The target is the lipid A 3-O-deacylase PagL from Cereibacter changlensis.

Target sequence: MSYFRSIFLGAVFCASPSWSEPDRLSLLIGSAHIDASRDYQQINPGVFATWEDRAGGLDYSLGIYRNSYDGVSVAGTAALPLFEVASAEVSLLAGAALYPGEGRRFRFHIGDVAAFVGLQIRRDPVFLQVIPGGGSDPAAIISFGITLPIGR

Starting minibinder sequence: SPLSPPQKVAVDILEMTIRALRDELAAQRAAGVSDDDDDYPLSPSELAELIAFLEEILRVAKQQ

Here is the predicted structure of the unmutated complex.
Amino acid sequence: MSYFRSIFLGAVFCASPSWSEPDRLSLLIGSAHIDASRDYQQINPGVFATWEDRAGGLDYSLGIYRNSYDGVSVAGTAALPLFEVASAEVSLLAGAALYPGEGRRFRFHIGDVAAFVGLQIRRDPVFLQVIPGGGSDPAAIISFGITLPIGR
Amino acid sequence: SPLSPPQKVAVDILEMTIRALRDELAAQRAAGVSDDDDDYPLSPSELAELIAFLEEILRVAKQQ
Repeated sequence: MSYFRSIFLGAVFCASPSWSEPDRLSLLIGSAHIDASRDYQQINPGVFATWEDRAGGLDYSLGIYRNSYDGVSVAGTAALPLFEVASAEVSLLAGAALYPGEGRRFRFHIGDVAAFVGLQIRRDPVFLQVIPGGGSDPAAIISFGITLPIGR
Repeated sequence: SPLSPPQKVAVDILEMTIRALRDELAAQRAAGVSDDDDDYPLSPSELAELIAFLEEILRVAKQQ
């Protein structure tokens, strides 16, 4: 079984026994790397499951996706809902992702695990995530996809 | 009214992102990039719409 399959199966398996059914399923589609000096992979298919309003009032997500370095990443995130504007929920987003062989490319990393902070903006059935790059290459990353509630 | 720490972080992230998008839009306009150009991840019109959207979110965030 490949490294990708083992991580994906492990993530799905751990989510199922630890919490009730996930409340939301999201499909990551792609990204735009703003003011980038290199070519990034911007078609990023992935799947994320979300458990809303769990420990600390946070929404927790776990998923697997094709990353911007054309590898496979597993990521976990926590989102803090802040407010709503024009039917869009705005949340502070923090997380960590495994970037095999690419961890050194990230400002905040331990080995191949990188940490990030950004915002998630959700207006069903679409979501957007904005991760600032700190004013350098890339200046920002805009990720997007489709999201829908499940397990009602 | 004063922003909470998470709201202040959100404002900082919005301001940084809007600046990056404005700089990219300005660069594309200076280069004569049209909306028909498929070589860019976001066209000038898409950048302008995203900036306007994020600016409205920023305005609301500062009124919290």

All structures and outcomes described here are computed predictions, and none comes from an experiment.

What happens with I13F, in the binder's first helix, where Ile13 rests against the target's Val117, Gly118, Leu119 and Pro132? The variant scores far below the parent, here the starting design, and is discarded. Its position on the target cannot be predicted reliably, so there are no new contacts to read. Isoleucine probably fits closely among these residues, leaving too little room for a rigid aromatic ring.

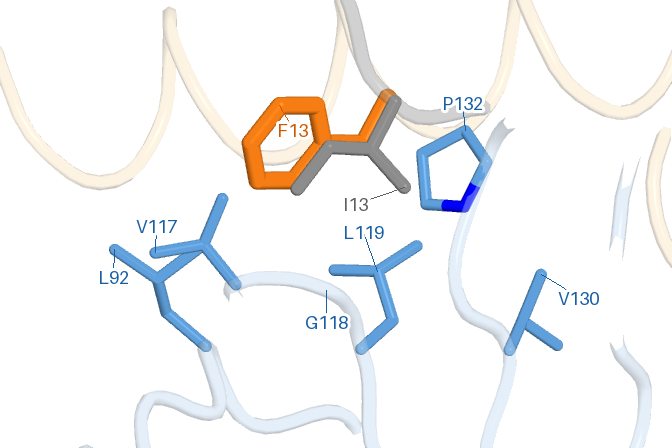
I13F beside the target's Val117, Gly118, Leu119 and Pro132, with the old side chain gray, the new one orange and target residues blue. Dashes in these pictures mark polar contacts in a single prediction; only those that persist from model to model count as bonds in the text.

How does Q64F fare at the binder's C-terminus, where Gln64 lies against the target's Phe83? It scores about level with the parent, which stays in place. Phe64 meets the same target residue and no other. Two aromatic rings can pair favorably, but a chain end may be too mobile to profit from that.

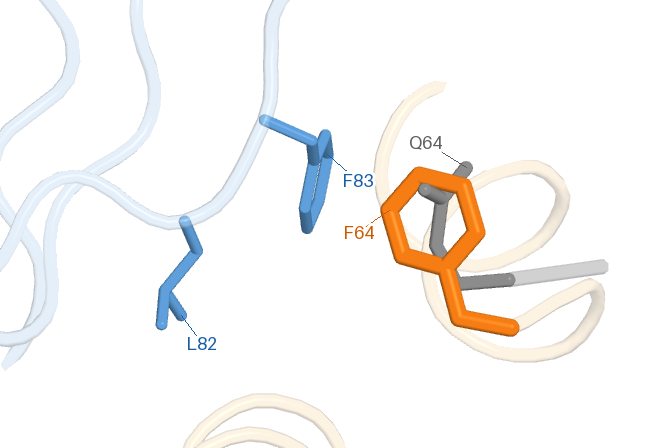
Q64F with the target's Leu82 and Phe83.

What does V9F do in the first helix, where the binder's Val9 touches the target's Leu92? The result is inferior to the parent by the score and is dropped. Phe9 still reaches Leu92, and the binder's Gln7 gains contact with the target's Leu82, including a hydrogen bond to its backbone. However, the binder's Ile13, Ala20 and Ile57 lose the target's Val117, Ala139 and Phe83, respectively. Such scattered changes suggest that the large ring shifts how the whole binder sits.

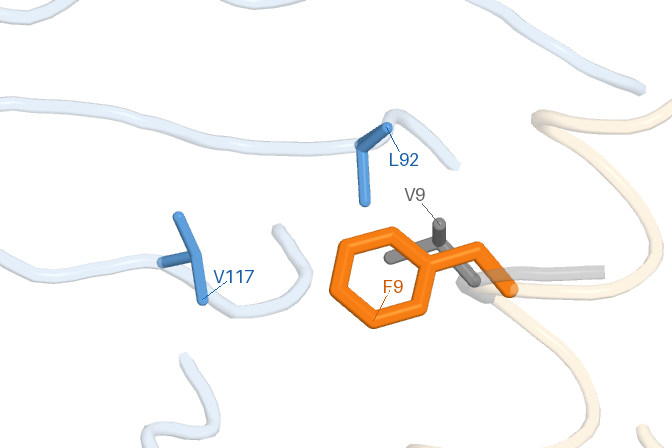
V9F near the target's Leu92 and Val117.

What if the same Val9, next to the target's Leu92, undergoes the polar replacement V9Q? The score is essentially unchanged, and valine stays. Gln9 keeps the Leu92 contact, although the binder's Ile13 loses the target's Val117. A slender, flexible side chain seems easier to accommodate here than a ring, even with a polar tip.

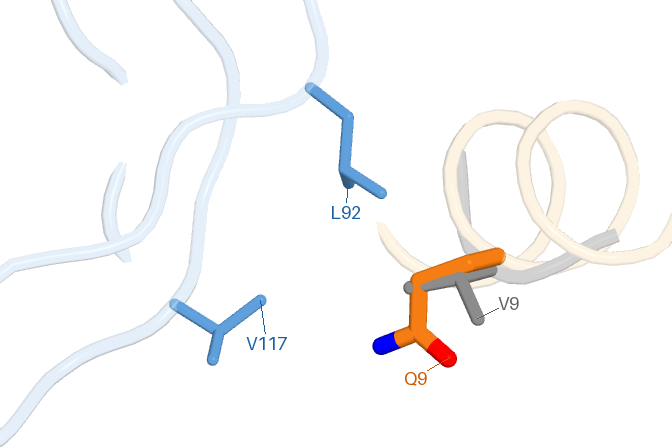
V9Q near the target's Leu92 and Val117.

How does the second helix respond to I57V, given that the binder's Ile57 contacts the target's Phe83, Val85, Val90 and Ile121? This design scores above the parent and takes its place. Val57 keeps the first three partners and gives up Ile121. Valine is still branched and hydrophobic but one carbon smaller, which may let the helix settle more comfortably against this nonpolar patch.

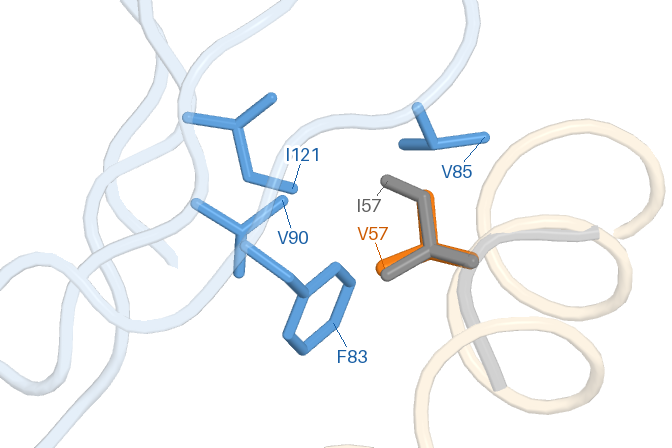
I57V among the target's Phe83, Val85, Val90 and Ile121.

What comes of M16L in the first helix, where the binder's Met16 leans on the target's Pro132? The score hardly differs from the parent's, so the replacement is not kept. Leu16 touches Pro132 as well. Both side chains are nonpolar and similar in size, and either appears able to cover the proline ring.

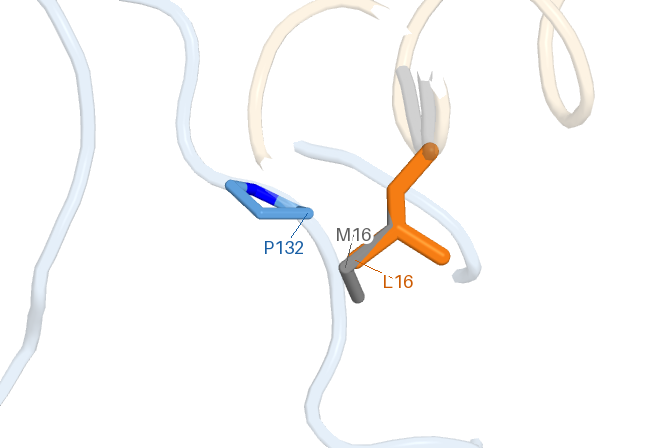
M16L next to the target's Pro132.

What about E56R, a charge reversal in the second helix, where the binder's Glu56 only grazes the target's Val85? The variant scores below the parent and is set aside. Arg56 makes no lasting contact with the target. Losing so faint a contact explains little, and the cause may lie in altered charge interactions within the binder.

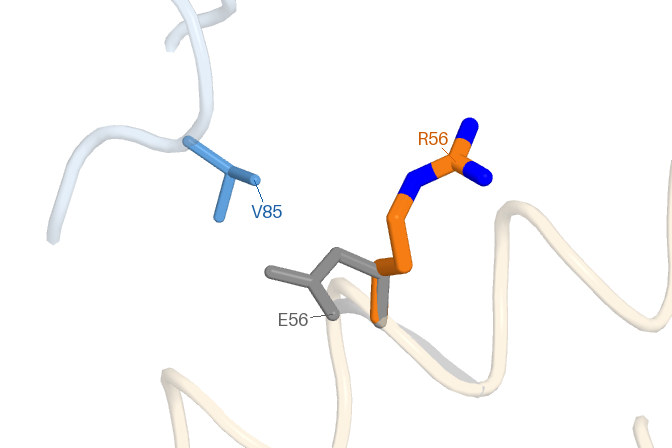
E56R near the target's Val85.

Where does L54Y lead, starting from a second-helix leucine that just brushes the target's Ile121? The round ends in a near tie on score, and the parent remains. Tyr54 lies against the target's Ile121, Leu128 and Val130, while the binder's Leu50 loses the target's Ile142. The ring may be gaining surface in one place at the cost of another.

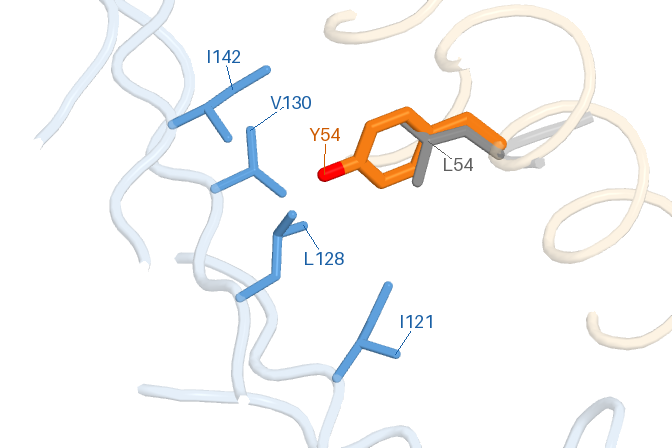
L54Y with the target's Ile121, Leu128, Val130 and Ile142.

What is the effect of L21I in the first helix, where the binder's Leu21 meets the target's Ile34? By the score it is inferior to the parent, so leucine is retained. Ile21 still touches Ile34, and the binder's Pro41 picks up the target's Gln42. These contacts do not explain the decline. Isoleucine branches closer to the backbone than leucine, which may suit this spot less well.

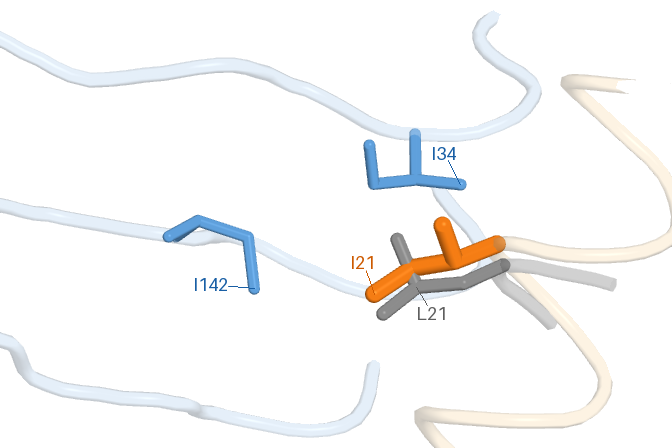
L21I with the target's Ile34 and Ile142.

What happens when E24S and F53Q are made together? In the first helix, the binder's Glu24 touches the target's Ile34 and sits near the like-charged Asp35; in the second, Phe53 rests on the target's Ile121.

The pair scores below the parent, and neither is kept. Ser24 trades the Ile34 contact for a hydrogen bond to Asp35, the binder's Leu42 now reaches Ile34, and Gln53 has no stable partner on the target. Lost hydrophobic contact may outweigh the relief of charge repulsion, but the round cannot separate the two replacements.

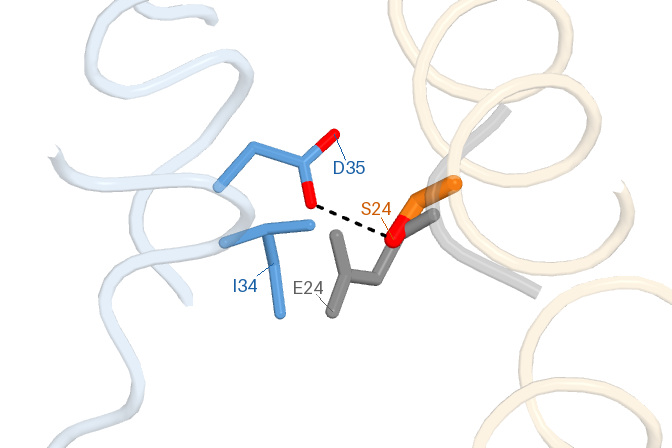
E24S beside the target's Ile34 and Asp35.

How does L42I play out in the binder's loop, where Leu42 lies against the target's Ala32? It is inferior by the score, and the parent carries on. Ile42 keeps Ala32, but the binder's Ala20 and Leu50 lose the target's Ala139 and Ile142, respectively. The different branching may reshape the loop enough to disturb both helices.

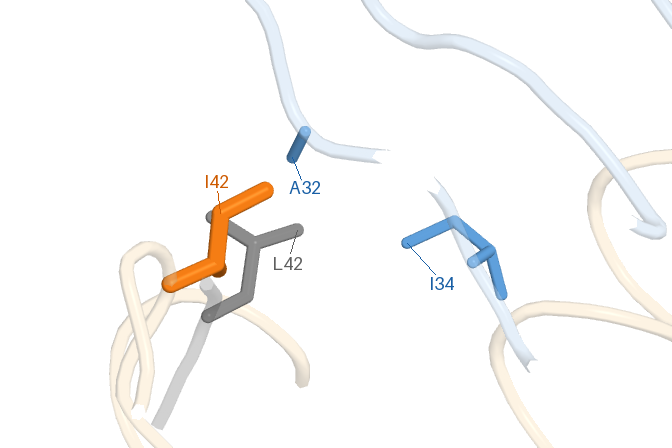
L42I with the target's Ala32 and Ile34.

What follows from T17I, midway along the first helix, where the binder's Thr17 contacts the target's Val130? The design is superior by the score and becomes the parent, with Val57 still in place. Ile17 holds on to Val130 and extends to the target's Ile131 and Pro132. Isoleucine preserves threonine's branching while exchanging a hydroxyl for more hydrocarbon, which probably suits this nonpolar stretch of strand.

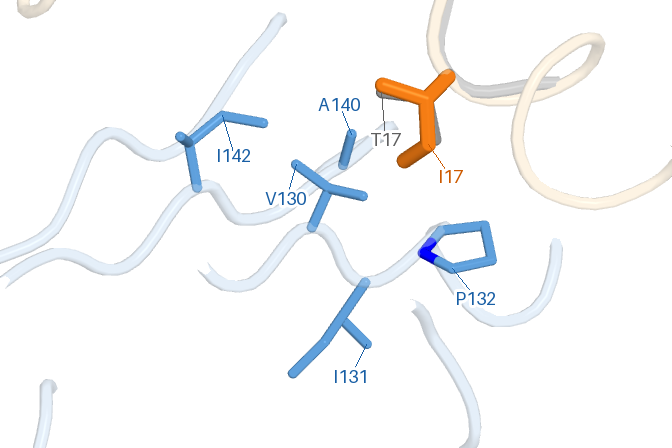
T17I among the target's Val130, Ile131, Pro132, Ala140 and Ile142.

And what of I18L at the neighboring position, where the binder's Ile18 has no persistent contact with the target? It scores much like the parent and is not adopted. Leu18 also stays clear of the target. Away from the interface, exchanging these two isomers apparently matters little.

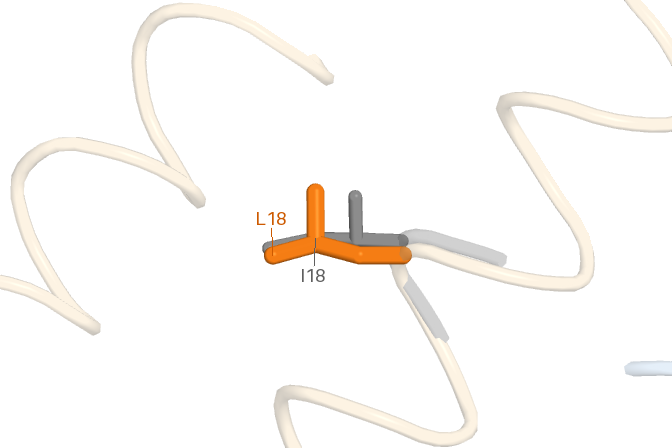
I18L, with no target residue close enough to be drawn.

What does P41L bring to the binder's loop, where Pro41 sits against the target's Ala32? The variant scores below the parent, so proline stays. Leu41 touches Ala32 and adds the target's Gln42, while the binder's Leu50 loses the target's Ile142. Proline restricts the backbone, and its hold on the loop's shape may be worth more than leucine's longer reach.

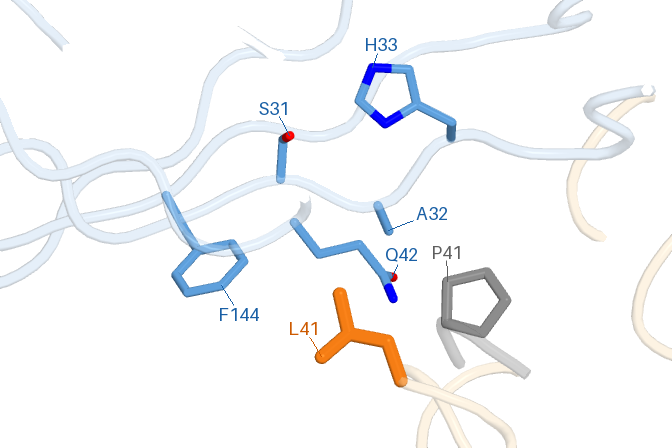
P41L with the target's Ser31, Ala32, His33, Gln42 and Phe144.

How do M16S and E24I fare together in the first helix, where the binder's Met16 covers the target's Pro132 and Glu24 lies by the target's Ile34 and Asp35? The combination is far inferior by the score and is abandoned. The prediction gives no dependable arrangement of the complex. Serine may leave Pro132 uncovered, or isoleucine may fit poorly beside Asp35, but neither replacement is tried alone, so the cause remains open.

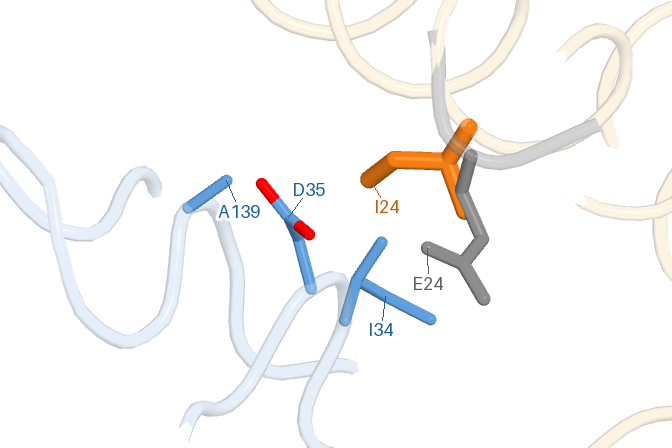
E24I near the target's Ile34, Asp35 and Ala139.

What changes with A10G in the first helix, where the binder's Ala10 lightly touches the target's Leu82 and Leu119? The score barely moves, and the parent is retained. Gly10 remains at the fringe of both leucines. The binder's Gln7 gains the target's Leu82 and Phe83, with a hydrogen bond to the Leu82 backbone. Meanwhile, the binder's Val57 and Val60 both lose Phe83, and Val57 also loses the target's Val90. Gains on one helix may offset losses on the other.

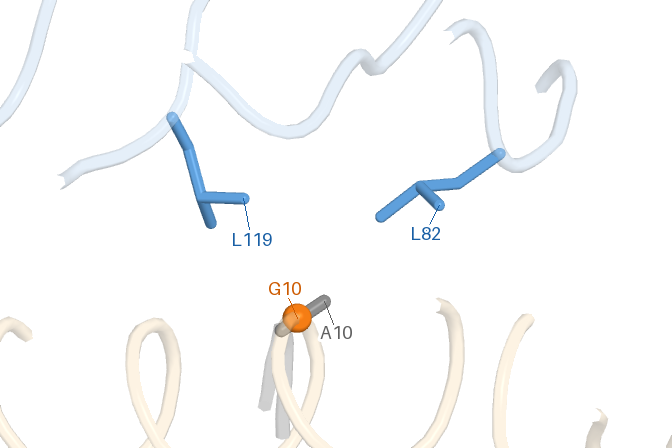
A10G with the target's Leu82 and Leu119.

What results from pairing Q7V in the first helix with A48P in the second, when neither Gln7 nor Ala48 of the parent touches the target consistently? This variant scores above the parent, and both replacements are carried forward. Val7 skims the target's Leu82, and Pro48 stays out of contact. The binder's Ala10 now presses on the target's Leu119 and Pro41 reaches the target's Gln42, while the binder's Ala20 and Leu50 lose the target's Ala139 and Ile142. Valine may suit the nonpolar surroundings, and proline may steady the beginning of the second helix, but neither can be credited alone.

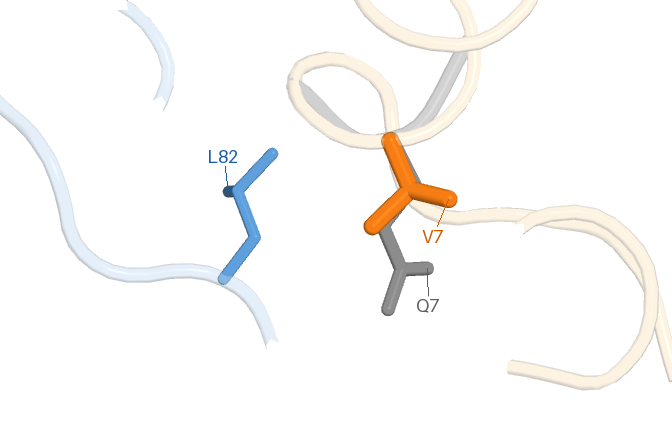
Q7V next to the target's Leu82.

What does V9A do to the first helix, where the binder's Val9 still rests on the target's Leu92? The two designs score about the same, and valine is kept. Even the small Ala9 reaches Leu92. Taken with the phenylalanine and glutamine rounds, this suggests that the position tolerates varied side chains provided they avoid the bulk of a ring.

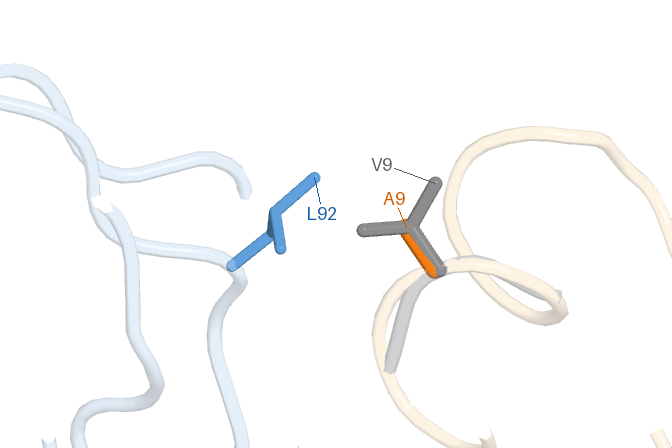
V9A next to the target's Leu92.

Which design is best overall? It carries Q7V, T17I, A48P and I57V, scores far above the starting design, and has a confidently predicted interface.

Final sequence: SPLSPPVKVAVDILEMIIRALRDELAAQRAAGVSDDDDDYPLSPSELPELIAFLEEVLRVAKQQ

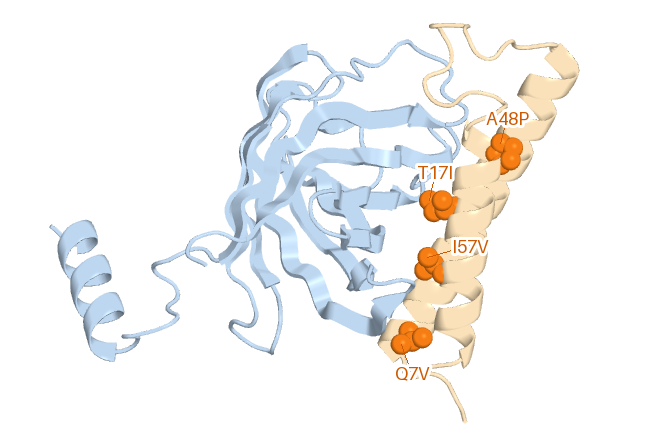
The final complex, with the target pale blue, the binder pale orange and the side chains that differ from the start shown as orange spheres.

What, then, does this target want from a binder? The predictions favor nonpolar side chains of well-matched size laid across its hydrophobic strands. In the binder's first helix, that means isoleucine at 13 against the target's Gly118, Leu119 and Pro132, isoleucine at 17 against Val130, Ile131 and Pro132, and leucine at 21 against Ile34. Methionine or leucine serves at 16, and position 9 accepts valine, alanine or glutamine. The binder's Pro6 adds contact with the target's Leu80, as Ala10 and Leu14 do with Leu119.

In the binder's loop, the predictions favor keeping Pro41 and Leu42 against the target's Ala32. In the second helix, they prefer valine to isoleucine at 57, facing the target's Phe83, Val85 and Val90, with the binder's Val60, Ala61 and terminal Gln64 also gathered around Phe83 and its Phe53 covering the target's Ile121. Val7 and Pro48 of the binder are supported only as a pair.

The predictions disfavor phenylalanine at binder positions 9 and 13, isoleucine at 21 and 42, leucine at 41 and arginine at 56. They also disfavor both combinations that remove Glu24 while making position 16 or 53 polar, even though that glutamate sits near the target's Asp35. Throughout, they appear to reward a close fit more than bulk or added contacts alone.